Biochemist: How does a minibinder cover a greasy, partly aromatic surface that has charged side chains right beside it? The target is Arabidopsis thaliana PAP11, the probable plastid-lipid-associated protein 11 of chloroplasts, and the binder has 120 residues.

Target sequence: CSIFANPAQRAKRKLLELISEEDRGLRTQKDPKKRDEIVNAIESMTVIGRSSITTDDSLSATWRLLWTTEKEQLFIIEKAGLFGTTAGDVLQVIDVNKRILNNVITFPPDGVFFVRSDIDIASPQRVNFRFNSAVLRGKNWELPLPPFGKGWFENVYMDGEIRVAKDIRGDYLIVDRAPYNWTESFV

Starting binder: SPEEKLEEALEKLLEELLRLRKALEKETDPLEKAKALLRIAKALARIAVYEDRAGNYQEALYLYFSAIWALMRALFELELALEQETDPSRREQLERLIKELEDKIREYFERAYQLMEKLS

Backbone model:
Amino acid sequence: CSIFANPAQRAKRKLLELISEEDRGLRTQKDPKKRDEIVNAIESMTVIGRSSITTDDSLSATWRLLWTTEKEQLFIIEKAGLFGTTAGDVLQVIDVNKRILNNVITFPPDGVFFVRSDIDIASPQRVNFRFNSAVLRGKNWELPLPPFGKGWFENVYMDGEIRVAKDIRGDYLIVDRAPYNWTESFV
Amino acid sequence: SPEEKLEEALEKLLEELLRLRKALEKETDPLEKAKALLRIAKALARIAVYEDRAGNYQEALYLYFSAIWALMRALFELELALEQETDPSRREQLERLIKELEDKIREYFERAYQLMEKLS
């Protein structure tokens, strides 16, 4: 262990340790002290990331959920058992050049719920989005669902591994770059 | 005639759905949202039953999933209402309603699954 790790690496390590056993946020919902600790660590990342551009081509990726406070997403994850399944990876699939964001919840082996959105870059760290459509898909079927809403999120910190964001509702999101690419194409 | 009565019942359900959706857009209270969504889900499920009996399985499947979606939204709103509620008696009533909605979701999903098997 190096005592020479820079302040950014130390802050990042602390944040990742704080969220590591929070079940993507489900446990945090029941623990206000833990939530406060994580938010304080996010504020440290915000200071480190201040003035950086977090909306360039490197934002294009399949991002995998590590932790969130967003109640609707956590609700869907928590209630997967009603359908005889569990939520797998939860993703944000972003392509800045195509101006696309897909929010994805996987339900292995074949299930997926995803929301298609258009995005536009509002500032060096802020992305506006507008939901276009939502789809629930199983092995041999697909069901369109009504889309919901629009908003923005601000990537307050981003590097080659993780991204930390805050949105219009005051919710937080921490994601990492998945080791795979997700596409709408069904295999 | 039985056919005319069925068409009248379907027309009333569709009119009710329109009213409920408009009311939902204006509503901000989680409990009232949940009540509207439950009524929407019941209306959609009743239409799904008519389509199922008519052999229109693709339409029935869509309607059952639409009902399930409305129930999931209602369940979310009920959990928000429960978070805000401090009276033990009211909390118990909300918990019972949540359980009822979960049971309805399972029931409708089971039927939807059977329809998927018929279509596959």

Structural biologist: At the start, binder helices 3 and 4 meet a target helix bearing Phe75 and Phe83, with salt bridges to its Lys71 and Lys79. They also reach a second patch around target Trp141, Leu143 and Leu145. Every gain, loss or lack of change I describe is estimated by computation rather than measured, and so are the structures.

Biochemist: Let's call the best design so far the template, and make each mutation on it. What does Arg106Asp do?

Structural biologist: It ranks lower than the start, which remains the template. Arg106 in binder helix 4 rests against target Leu82, whereas aspartate forms a salt bridge with target Lys79. The binder shifts, and its Ile68 and Met72 lose contact with target Phe83. The new charge pair probably cannot repay the lost packing.

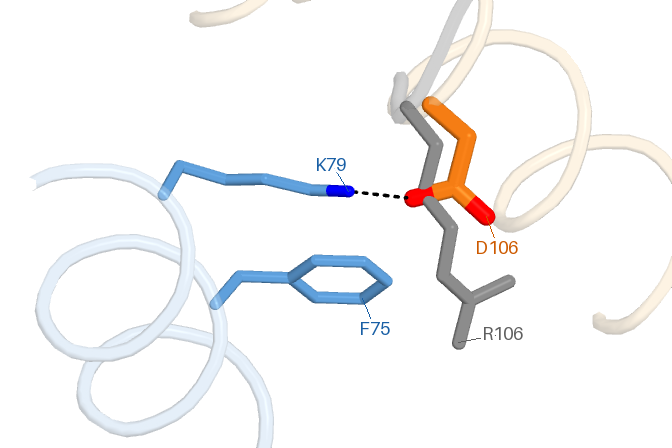
Arg106Asp near target Phe75 and Lys79, with the old binder laid onto the new pose, the old side chain gray, the new one orange and target residues blue. Only one of the repeated predictions is pictured each time, with dashes for its possible hydrogen bonds; the discussion ignores those that don't recur across predictions.

Biochemist: What about Glu79Ile with Met116Phe?

Structural biologist: The ranking is about the same, so neither is kept. In helix 3, isoleucine still touches target Phe75, but gives up both a salt bridge to target Lys79 and a repulsion from target Glu78, effects that may cancel. In helix 4, phenylalanine lies against target Trp141 as methionine does.

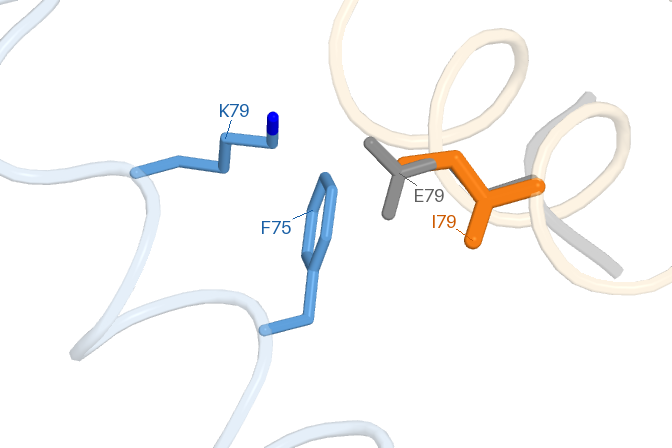
Glu79Ile beside target Phe75 and Lys79.

Biochemist: And Met72Phe with Met116Glu?

Structural biologist: This design is expected to be a stronger binder and becomes the template. Binder Met72, in helix 3, touches target Phe75 and Phe83, and the ring extends that reach to Ile76 and Lys79. Binder Glu116 stays against target Trp141 and adds a hydrogen bond to the backbone of target Asn140. Fuller packing, the polar anchor or both could be responsible.

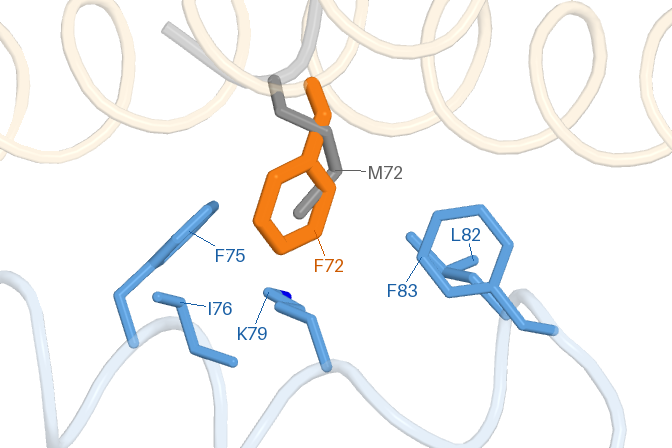
Met72Phe among target Phe75, Ile76, Lys79, Leu82 and Phe83.

Biochemist: How do Ser66His and Trp69Phe fare together?

Structural biologist: They are predicted to be tolerated, without enough change to replace the template. Both sit in helix 3. Histidine leans on target Leu143, which serine only grazes. The smaller ring at 69 keeps target Leu145 but exchanges Phe113 and Leu136 for Phe148, apparently trading one hydrophobic surface for another.

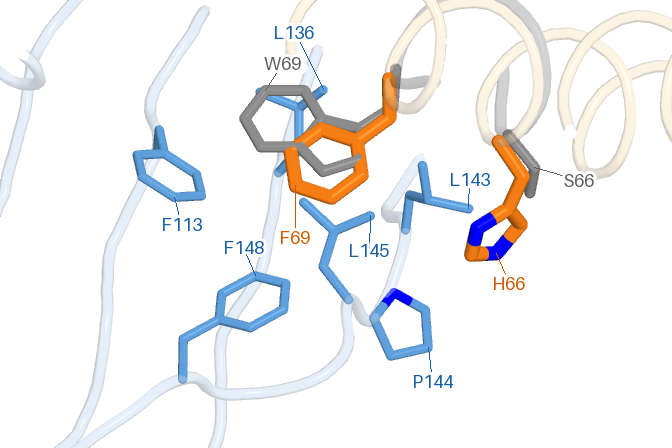
Trp69Phe and Ser66His with target Phe113, Leu136, Leu143, Leu145 and Phe148.

Biochemist: What happens with Phe72Val and Ser120Tyr?

Structural biologist: The design ranks about level, and the template stays. Valine holds target Phe75 and Phe83 but no longer reaches Ile76 or Lys79. At the binder's end, tyrosine meets target Asn140, where serine has no lasting contact. Either that offsets a loss, or the ring at 72 matters less than its contacts suggest.

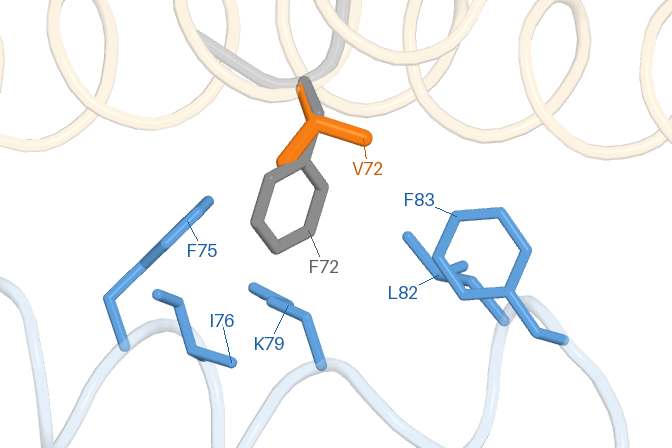
Phe72Val among target Phe75, Ile76, Lys79, Leu82 and Phe83.

Biochemist: And Ser66His alone?

Structural biologist: It is neutral in the calculation and is not carried forward. Histidine again turns a glancing touch on target Leu143 into packing, so that contact alone seems to be worth little. This also suggests that Trp69Phe is roughly neutral in the earlier pair.

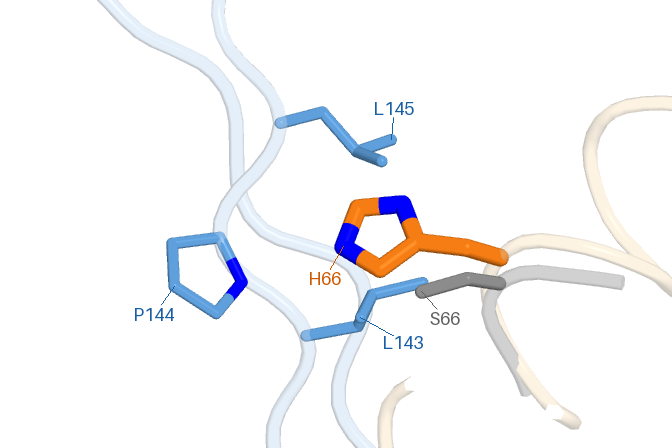
Ser66His beside target Leu143, Pro144 and Leu145.

Biochemist: What about Ser66Tyr with Phe109Met?

Structural biologist: The calculation favors this pair, and both join the template. Tyrosine spans target Leu143 and Leu145 and hydrogen bonds to the backbone of Pro144 between them. In helix 4, methionine takes over phenylalanine's contact with target Phe83, whose backbone gains a hydrogen bond from binder Tyr113. A ring tipped with a hydroxyl plausibly suits a greasy stretch with exposed backbone, though neither mutation is tested alone.

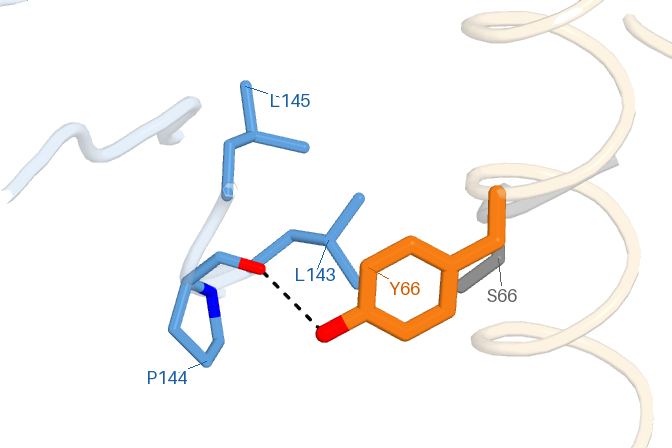
Ser66Tyr beside target Leu143, Pro144 and Leu145.

Biochemist: How about Tyr62Gly with Glu83Trp?

Structural biologist: That combination is predicted to be severely damaging and is dropped. Both positions are in helix 3. Glycine loses tyrosine's contact with target Leu143 and may loosen the helix. Tryptophan lies against target Gln29 and Lys71, but cannot keep glutamate's salt bridge to that lysine. Binder Glu116 also lets go of target Trp141. With both patches disturbed, the blame cannot be assigned to one mutation.

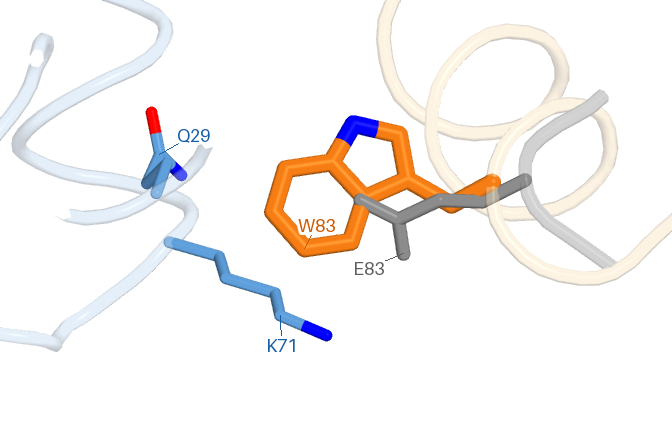
Glu83Trp near target Gln29 and Lys71.

Biochemist: And Tyr62Arg with Phe65Met?

Structural biologist: There is little change in rank, so the template stands. Arginine only brushes target Leu143, while methionine, a helical turn away, keeps phenylalanine's contact with target Trp141 and picks up Leu143. One position may be covering for the other.

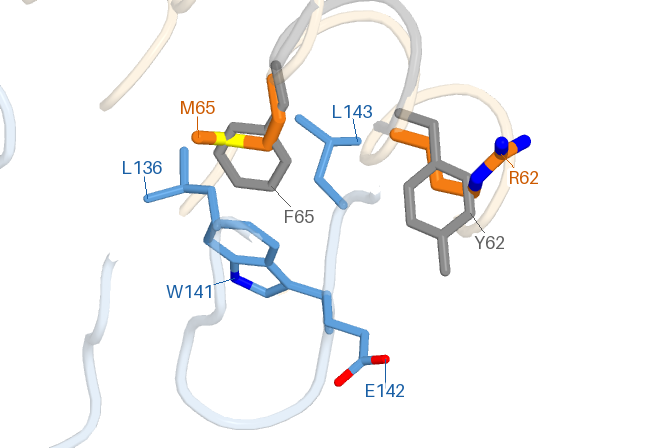
Phe65Met and Tyr62Arg with target Leu136, Trp141, Glu142 and Leu143.

Biochemist: What do Arg21Ala and Tyr62Ala do?

Structural biologist: Together they are predicted to be advantageous, and both are kept. Arg21 in binder helix 1 has no stable target partner, but alanine sits against target Phe148. Binder Leu17 and Glu25 also gain contacts, with target Pro146 and Phe148 respectively. Removing a long charged side chain may let the helix settle onto this loop. Alanine at 62 still touches target Leu143 in this design, so tyrosine's ring appears dispensable, and alanine supports a helix better than glycine does.

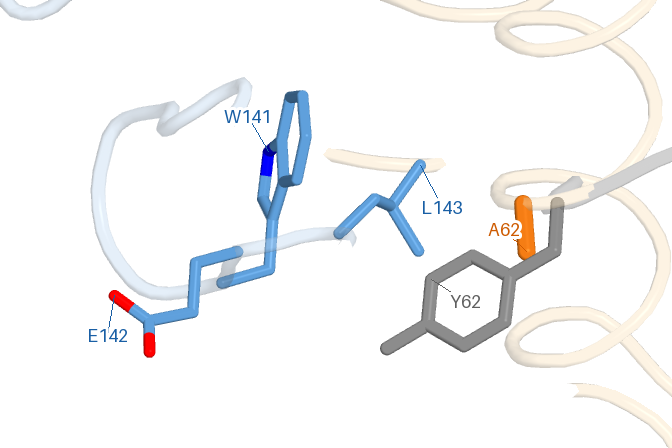
Tyr62Ala beside target Trp141, Glu142 and Leu143.

Biochemist: How does Leu18Trp with Lys22Glu compare?

Structural biologist: It ranks slightly higher and becomes the template. In helix 1, leucine touches target Pro146, while tryptophan stretches across Pro144, Leu145 and Pro146. Aromatic faces often pair well with proline rings, which may explain the small gain. Lysine at 22 skims target Phe148 and glutamate makes no persistent contact, although the charge reversal could still contribute.

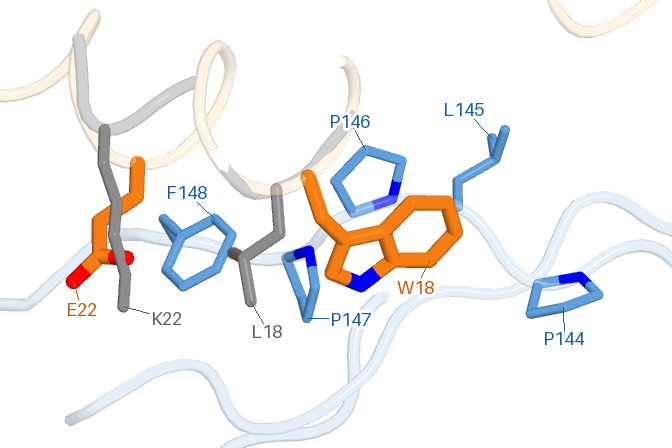
Leu18Trp and Lys22Glu along target Pro144 through Phe148.

Biochemist: What about Ser120Asn?

Structural biologist: The calculation is essentially indifferent, and serine stays. Asparagine hydrogen bonds to target Asn140, which serine hardly reaches. A bond at a chain end, in competition with water, may be worth little.

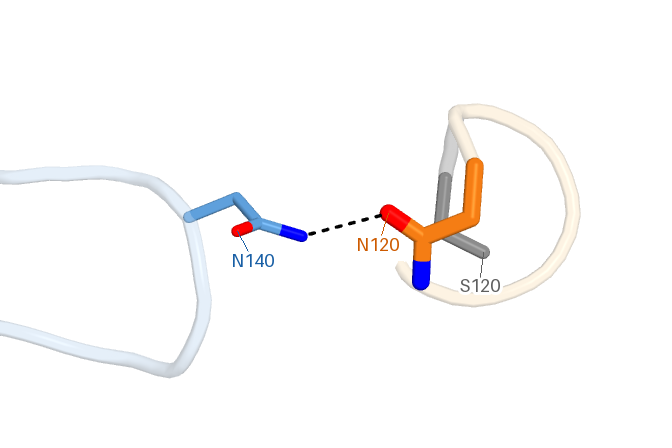
Ser120Asn beside target Asn140.

Biochemist: And Trp18Leu with Met109Val?

Structural biologist: This design is expected to be a weaker binder, so it is set aside. Leucine touches target Pro146 and Pro147, giving up tryptophan's hold on Pro144 and Leu145. Valine still meets target Phe83, but binder Ile105 no longer does. The result fits a useful role for tryptophan, though valine, shorter than methionine and less suited to helices, may share the blame.

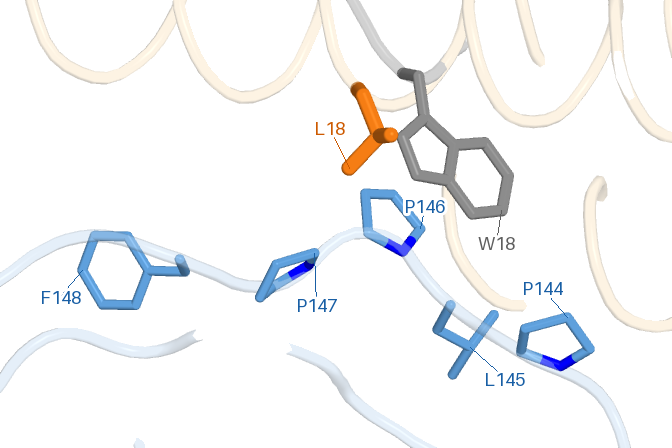
Trp18Leu along target Pro144 through Phe148.

Biochemist: What happens with Ala21Trp and Glu22Trp?

Structural biologist: They are disfavored by the calculation, leaving the template unchanged. Tryptophan at 21 meets target Pro146 and Phe148, as alanine already does. Position 22 goes from no lasting contact to merely grazing target Phe148 and Gly149. Elsewhere, binder Ala62 and Phe65 gain contact with target Leu143, while binder Trp69 loses target Pro146 and binder Ile105 loses target Phe83. The added bulk may disturb the fit, but these mixed changes give no clear explanation.

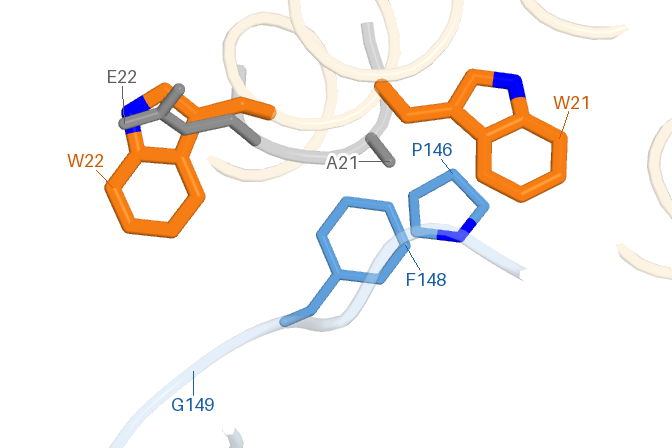
Ala21Trp and Glu22Trp near target Pro146, Phe148 and Gly149.

Biochemist: Which design ranks highest overall?

Structural biologist: The one carrying Leu18Trp, Arg21Ala, Lys22Glu, Tyr62Ala, Ser66Tyr, Met72Phe, Phe109Met and Met116Glu. It ranks far higher than the start, and its interface is predicted with confidence.

Its sequence: SPEEKLEEALEKLLEELWRLAEALEKETDPLEKAKALLRIAKALARIAVYEDRAGNYQEALALYFYAIWALFRALFELELALEQETDPSRREQLERLIKELEDKIREYMERAYQLEEKLS

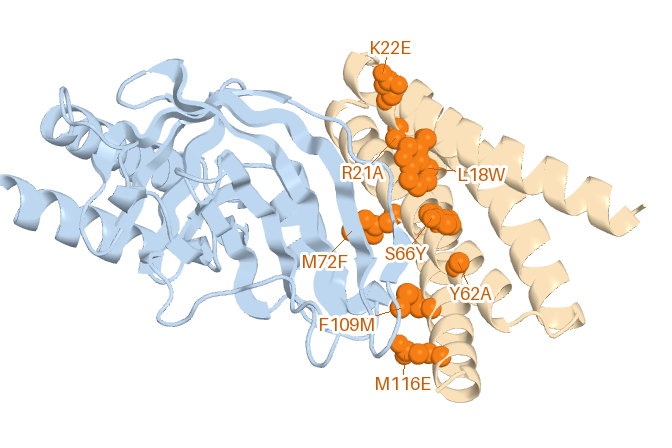
The whole final complex, with the target pale blue, the binder pale orange and side chains that differ from the start as orange spheres.

Biochemist: So what does this target want from a binder?

Structural biologist: The predictions favor hydrophobic cover over both patches, with polar anchors around it. Binder Ile68, Phe72, Leu75, Phe76, Ile105 and Met109 cover the target helix around Phe75 and Phe83. Beside them, binder Glu83 and Glu102 pair with target Lys71 and Lys79, and the long side chain of binder Arg106 rests on target Leu82.

Along target Trp141 to Phe148, the favored binder has aromatics at 18, 65, 66 and 69, a small residue at 21, and backbone hydrogen bonds made by its Tyr66 and Glu116 side chains. There is some latitude: binder position 62 needs no ring, and methionine at 65, phenylalanine at 69 and valine at 72 each appear in a tolerated design.

The predictions argue against aspartate at binder position 106, tryptophans at both 21 and 22, shrinking 18 and 109 together, and above all glycine at 62 combined with tryptophan in place of the acid at 83. Most of these preferences come from paired mutations, so they apply more firmly to the combinations than to any single residue.